# Designing a minibinder for a Prosthecobacter PIN domain nuclease

The target is a PIN domain nuclease from a toxin-antitoxin system of Prosthecobacter.

Target sequence: MKLLLDTCALIWLTSEPDLLSANATKAINDPAAVLCVSHASLWEIALKHSIGKLALPEPPRTWWSNQVARWGLVELPISAEALLASSELPKHHKDPFDRVILAQAQIDNCQLVSSDSEFPSYGIPLIW

The starting binder is a helical protein of 81 residues: MMTRLEELLRIWREGDRERLLILARRALRIFREEGAEEEARSIRVSLERLENSDPPSAGLEFRAAARVLIRFAREREEAAQ

Structure prediction before any mutation:
């Protein structure tokens, strides 16, 4: 079973795991689960850090590498298909990082771990 | 000499920290000897965090380290099929 963490879930897992819901915590702690992270989340984290909107305990290059290693995360590069599919999602006021993550979850048959109340409107299996 | 996936799943269910530490150290040696730098780094990072964890955080670090070992054991067994 592949779980794709959205950006917020990844940040919480790595720094404030008590903020994860009971369902998200149970799913992440399942030893059969493969934890995936999108390079869209990497981009969002690095961008927000660079403009002072996200604090990290170390520079993003080091931080990302260490969390991938620490948790055995599977990185999902952004494919052309993910970018194209993200533009074809129903039009809601959703930031472009979230749209790419949604598209990747569909393409890679991941269940999405996210607290975002807008994601169910896309009909994607959500864990929270 | 990699630990079988079934044994790692048992250690996970039982929460056996000492056994996990032994197996993580063995896996680290094996991956270093094989030149598997990504796998070795992942085990080293999670092992160091587990070794240095205090009781409040020890459960989280145990699960992170066990997850890394279980992933690599699963991948190795799948590759052997």
């Amino acid at each position: 079973m592949k779980l794709l963490l959205d950006t917020c879930a990844l940040i919480w897992l790595t720094s404030e795991p008590d903020l994860l819901s009971a369902n998200a915590t149970k799913a992440i702690n399942d030893p059969a689960a493969v934890l995936c992270v999108s390079h869209a989340s990497l981009w969002e984290i690095a961008l927000k850090h660079s403009i002072g909107k996200l604090a990290l305990p170390e520079p993003p290059r080091t931080w990302w590498s260490n969390q991938v290693a620490r948790w055995g995360l599977v990185e999902l590069p952004i494919s052309a298909e993910a970018l194209l599919a993200s533009s074809e999602l129903p039009k809601h006021h959703k930031d472009p990082f979230d749209r790419v993550i949604l598209a990747q979850a569909q393409i890679d048959n991941c269940q999405l771990v996210s607290s975002d109340s807008e994601f169910p409107s896309y009909g994607i299996p959500l864990i929270w | 000499m990699m630990t079988r996936l079934e044994e790692l799943l048992r250690i996970w269910r039982e929460g056996d920290r000492e056994r996990l530490l032994i197996l993580a150290r063995r896996a680290l040696r094996i991956f270093r000897e094989e030149g598997a730098e990504e796998e070795a780094r992942s085990i080293r990072v999670s092992l160091e965090r587990l070794e240095n964890s205090d009781p409040p955080s020890a459960g989280l670090e145990f699960r992170a380290a066990a997850r890394v070992l279980i992933r690599f054991a699963r991948e190795r067994e799948e590759a052997a099929q």

The site centres on a target helix running from Ser65 to Trp71, together with a nearby stretch from Ile28 to Leu35 that includes the loop around Pro31. Binder helices 3 and 4 meet the former, while helices 1 and 4 reach the latter.

All structures and outcomes here are computed rather than measured, so real binding may differ. Each mutant is made from the best design so far, called the incumbent, and compared with it.

## 1. V45A

Q: I'm curious: does V45A leave the target more firmly bound in the prediction?

A: No, far less firmly, and the starting design stays. Val45, on binder helix 3, rests against the target's Ala69 and Arg70. With alanine, the binder cannot be placed reliably, which suggests that valine's branched side chain fills a space the interface depends on.

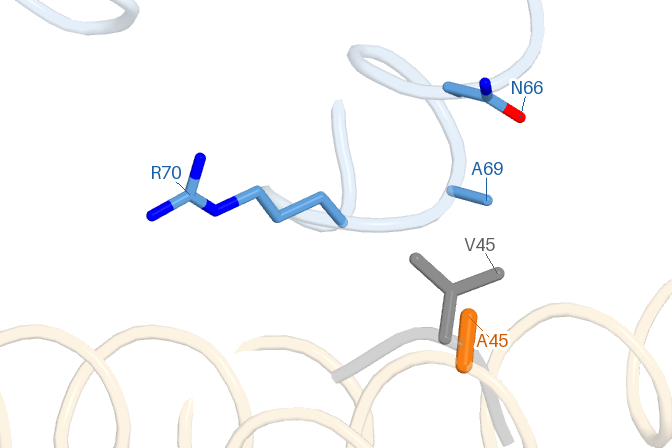
V45A, with the old side chain in gray, the new one in orange, and target Asn66, Ala69 and Arg70 in blue. Each close-up shows one of several predicted models, with close polar atoms joined by dashes; the text counts only contacts that most of the models share.

## 2. E61R

Q: Is the E61R mutant predicted to be a stronger binder?

A: No, it is predicted to be much weaker and is dropped. Glu61, on binder helix 4, forms a salt bridge with the target's Arg70. The mutant has no dependable bound arrangement, probably because arginine turns that attraction into repulsion.

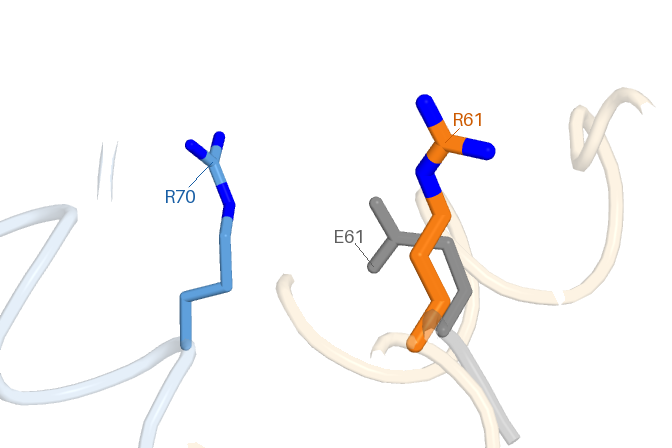
E61R beside target Arg70.

## 3. R67I

Q: Is R67I neutral as far as modelled binding goes?

A: No, it is very detrimental in the model, so arginine stays. From binder helix 4, Arg67 hydrogen bonds to the target backbone at Ile28, Asp30 and Ala33 and lies against Leu35. An isoleucine side chain cannot donate hydrogen bonds, which likely explains why no convincing complex emerges.

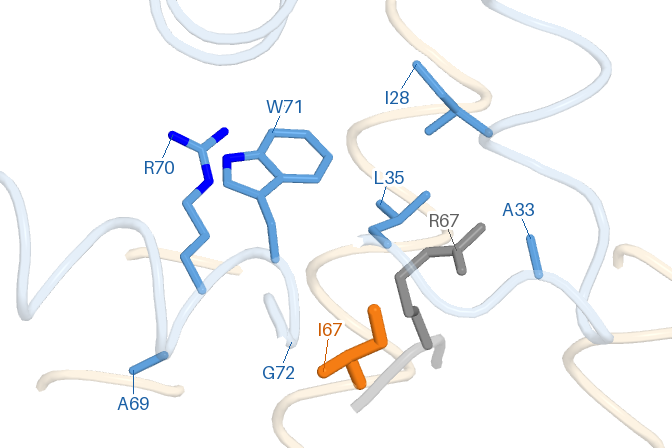
R67I among target residues including Ile28, Ala33, Leu35 and Trp71.

## 4. I70M

Q: Would you expect I70M to hold the target more firmly than the incumbent does?

A: The predicted hold is less firm, and the change is discarded. Ile70, on binder helix 4, only grazes the target's Pro31. Methionine makes fuller contact, but the binder's Arg63 loses its hydrogen bond to target Asn29. The longer side chain may gain its contact by disturbing the fit nearby.

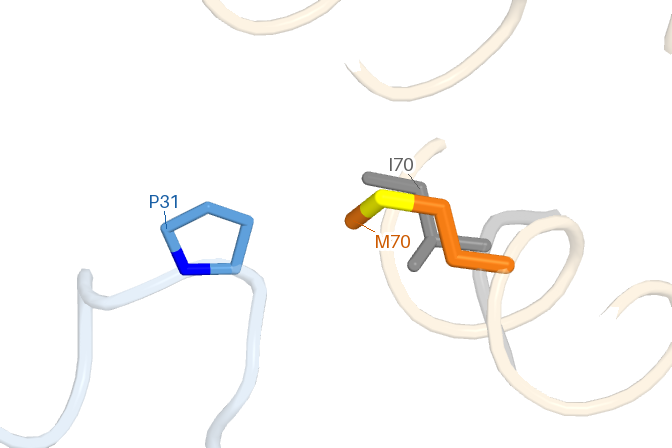
I70M next to target Pro31.

## 5. M1H

Q: Does the model make M1H a stronger binder?

A: Yes, it is modelled as stronger and becomes the incumbent. Position 1 lies in a loop at the binder's amino terminus, where neither methionine nor histidine keeps in touch with the target. The contacts do not explain the gain.

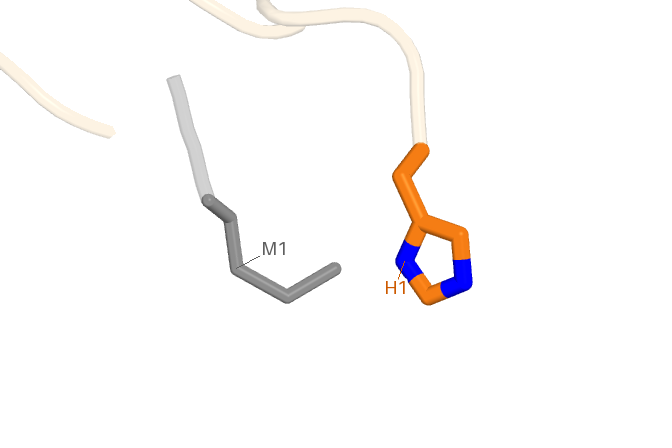
M1H, with the old binder laid onto the new pose and no target residue near enough to draw.

## 6. R49Y

Q: Is R49Y a neutral change for predicted binding?

A: No, it is predicted to be beneficial and is carried forward with M1H. Arg49, on binder helix 3, touches the target's Arg70, bringing like charges together. Tyrosine keeps that contact without the charge and hydrogen bonds to target Gln67, while the binder's Ser46 also settles against Arg70. Both relief of repulsion and the new contacts plausibly help.

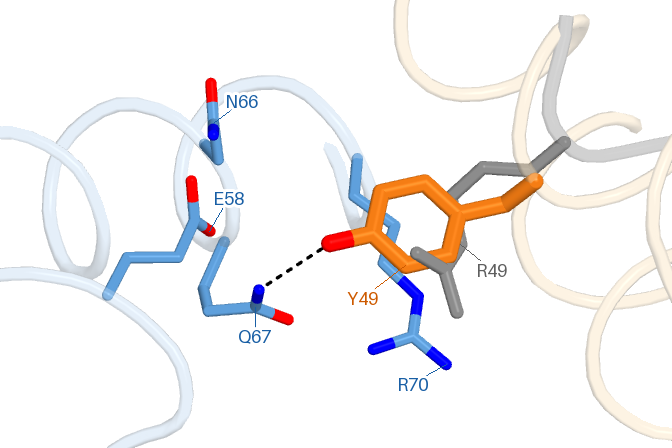
R49Y with target Glu58, Asn66, Gln67 and Arg70.

## 7. V45W

Q: I'd welcome your guess: does V45W tighten the computed grip on the target?

A: No, the computed grip is far looser, and valine remains. The binder's Val45 fits against target Ala69 and Arg70, whereas tryptophan leaves the binder without a trustworthy placement. Since alanine also fares badly, this spot seems to need a side chain of about valine's size.

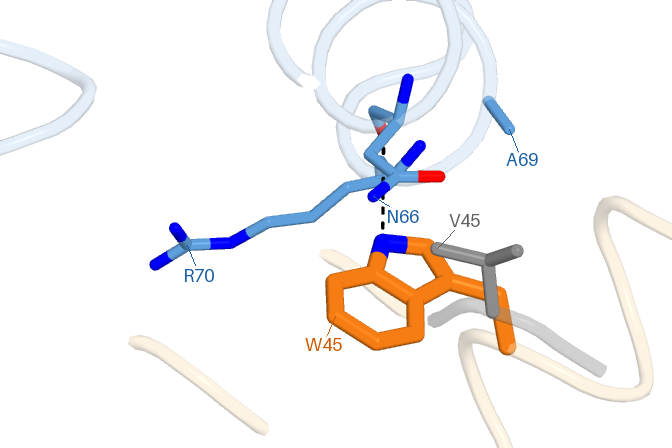
V45W with target Asn66, Ala69 and Arg70.

## 8. L60E

Q: Is L60E expected to bind more strongly?

A: No, it is expected to bind more weakly and is set aside. Leu60, on binder helix 4, lies against the target's Pro17 and Trp71. Glutamate keeps only Pro17, and the binder's Val68 also loses touch with Trp71. A carboxylate probably suits these largely nonpolar rings poorly.

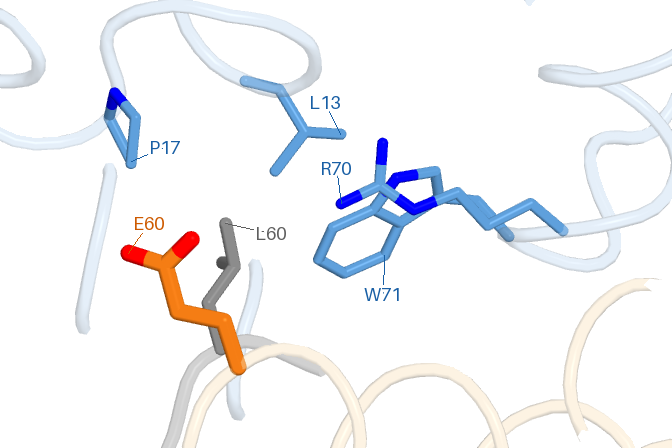
L60E near target Leu13, Pro17, Arg70 and Trp71.

## 9. W12F

Q: As far as computed binding goes, is W12F neutral?

A: Yes, it is computed to be roughly neutral, and the incumbent keeps tryptophan. Trp12, on binder helix 1, contacts the target's Asn29 and Pro31 and hydrogen bonds to the Asn29 backbone. Phenylalanine retains just the Pro31 contact, suggesting that an aromatic ring against proline is enough here.

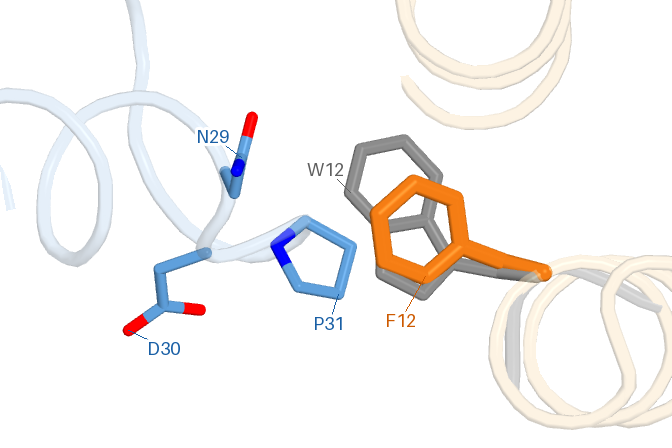
W12F beside target Asn29, Asp30 and Pro31.

## 10. F31Y

Q: I wonder, does F31Y leave the target more firmly bound in the model?

A: Yes, modelled binding is firmer, and F31Y joins M1H and R49Y in the incumbent. The change adds a hydroxyl to a ring on binder helix 2, but neither residue makes lasting contact with the target. An effect on the binder's own fold is possible, though the contacts offer no explanation.

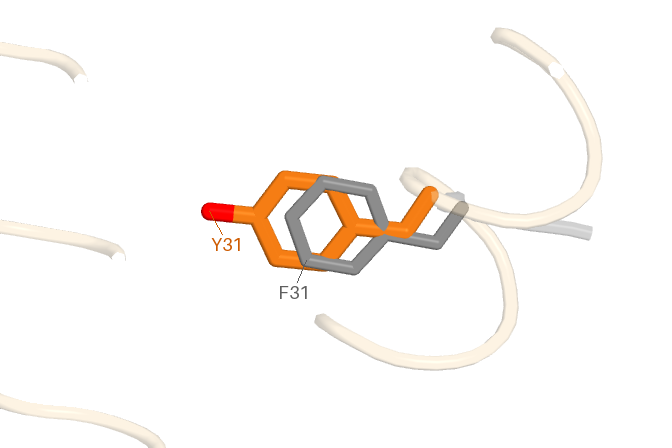
F31Y, with no target residue close enough to show.

## 11. A64I

Q: Is the A64I mutant a stronger binder by prediction?

A: No, it is predicted to be far weaker, so alanine stays. Ala64, on binder helix 4, sits against the target's Trp71. Isoleucine touches target Arg70 as well, and the binder's Arg41 gains contact with target Ala69. However, binder Val45 parts from target Asn66, binder Ser46 leaves Arg70, and binder Tyr49 loses its hydrogen bond to target Gln67. The extra bulk may wedge helix 3 out of position.

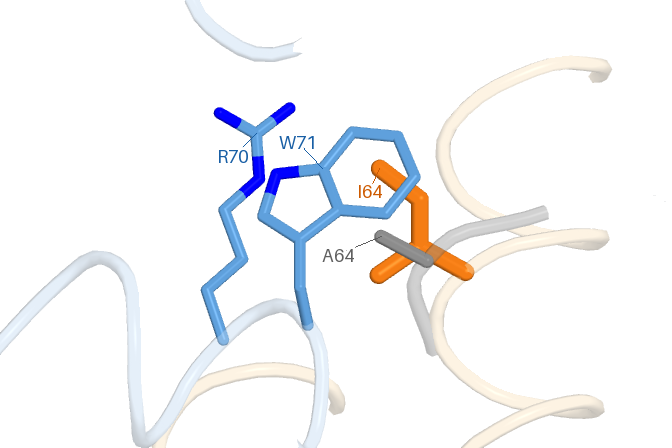
A64I with target Arg70 and Trp71.

## 12. I11V

Q: Is I11V neutral for binding in the model?

A: Yes, modelled binding is about the same, and the incumbent stands. Neither isoleucine nor the smaller valine steadily touches the target from this position on binder helix 1. The binder's Val45 loses contact with target Asn66, apparently at little cost.

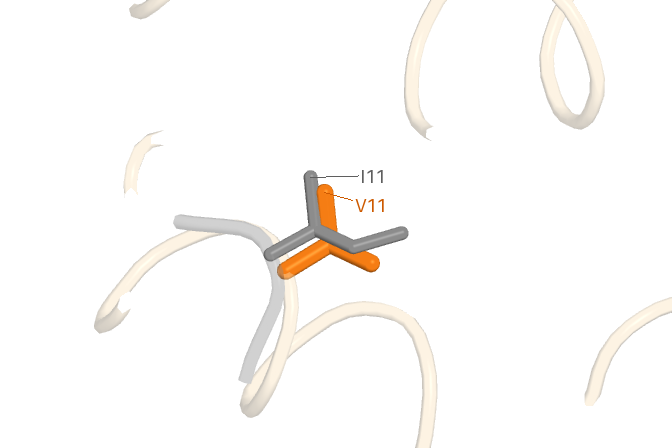
I11V, with no target residue within drawing range.

## 13. R63S

Q: What do you think: does R63S give a firmer predicted hold than the incumbent has?

A: No, the predicted hold is much less firm, and arginine is retained. In the incumbent, Arg63 on binder helix 4 only brushes the target's Asn29, whereas serine nestles against it and forms a hydrogen bond. Binder Trp12 also gains contact with target Asp30, and binder Arg71 bonds to the backbone of target Leu73.

Against this, the binder's Leu9 and Val45 lose contact with target Pro31 and Asn66 respectively, and its Tyr49 no longer bonds to target Gln67. The local gain may come with an unfavorable shift across the interface.

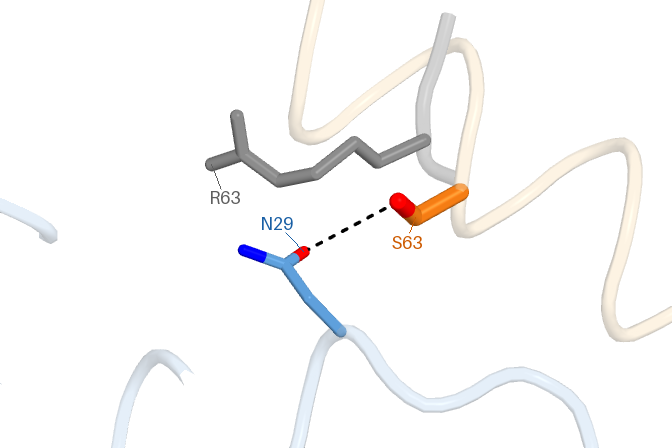
R63S beside target Asn29.

## 14. L21I

Q: Is L21I computed to be a stronger binder?

A: No, it is computed to bind about as well and is not adopted. On binder helix 2, neither leucine nor its isomer has a persistent target contact. The binder's Val45 again separates from target Asn66, further evidence that this contact matters little.

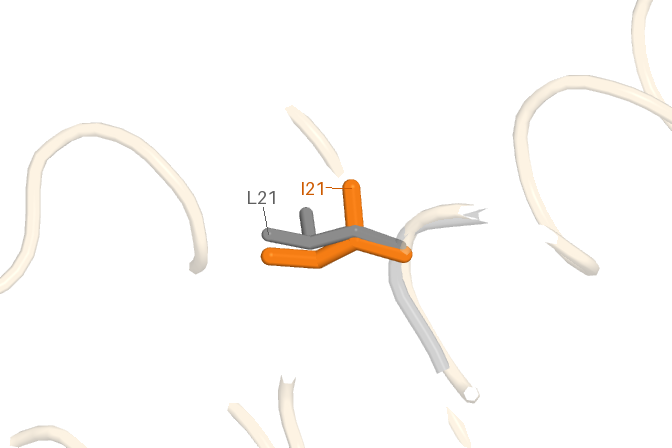
L21I, with no target residue near enough to appear.

## 15. Y49A

Q: Is Y49A neutral where predicted binding is concerned?

A: No, it is predicted to be highly detrimental, and tyrosine stays. The binder's Tyr49 hydrogen bonds to target Gln67 and leans on Arg70, while alanine loses the bond and scarcely reaches Arg70. Binder Val45 and Val68 also lose contact with target Asn66 and Trp71 respectively. Alanine is uncharged too, so tyrosine's value seems to involve its ring or hydroxyl as well.

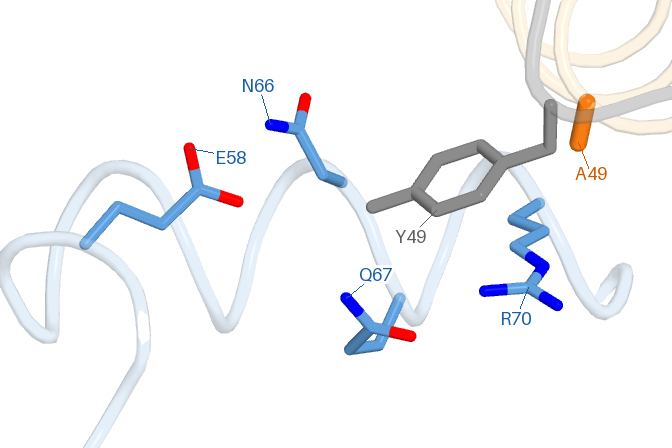
Y49A with target Glu58, Asn66, Gln67 and Arg70.

## 16. L60V

Q: I'd appreciate your insight: does L60V make modelled binding firmer?

A: No, it is modelled as about equally firm, and leucine remains. At binder position 60, valine contacts the target's Pro17 and Trp71 just as leucine does. Taken with L60E, this suggests that nonpolar character matters more here than exact length.

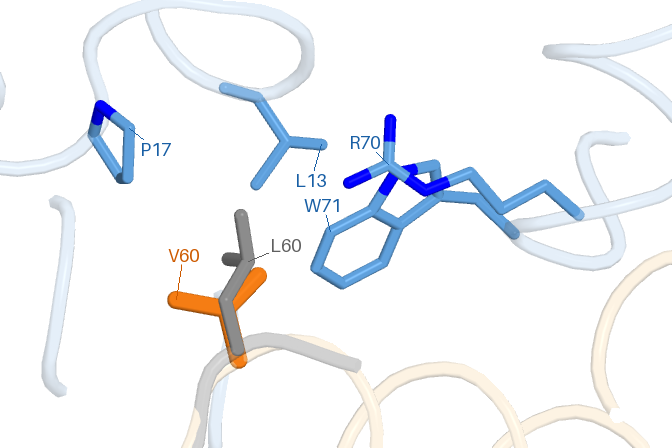
L60V near target Leu13, Pro17, Arg70 and Trp71.

## The resulting design

The overall best design carries M1H, F31Y and R49Y. It is predicted to bind far better than the starting design, and its interface is modelled with confidence.

Final sequence: HMTRLEELLRIWREGDRERLLILARRALRIYREEGAEEEARSIRVSLEYLENSDPPSAGLEFRAAARVLIRFAREREEAAQ

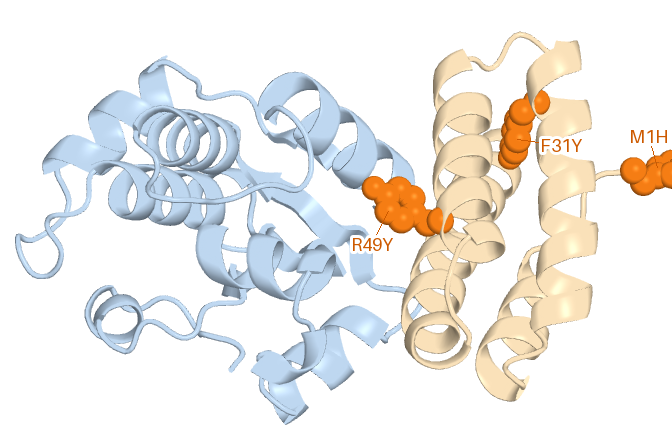
The whole final complex, with the target in pale blue, the binder in pale orange and the side chains that differ from the start as orange spheres.

## What this target wants from a binder

Around the target's Arg70, the predictions favor a negative charge at binder position 61, a compact branched side chain such as valine at 45, and tyrosine at 49, where it can also hydrogen bond to target Gln67. Alongside them, the binder's Arg41 bonds to target Ser65 and Asn66, and its Ser42 to the backbone of target Ala69, though no mutant tests either.

Against the target's Trp71, the predictions favor a close nonpolar fit, with a small alanine at binder position 64 and leucine or valine at 60, accompanied by the untested Val68. Near the target's Pro31 loop, they favor arginine at binder position 67 to bond with the backbone, and accept either tryptophan or phenylalanine at 12. They also prefer the binder's Arg63, His1 and Tyr31, despite little or no direct contact.

The predictions argue against arginine at binder positions 49 and 61, glutamate at 60, isoleucine at 64 and methionine at 70. They also disfavor making Val45 much larger or smaller, or shortening Tyr49, Arg63 or Arg67. A new contact at the changed residue is best weighed against what the rest of the interface gives up.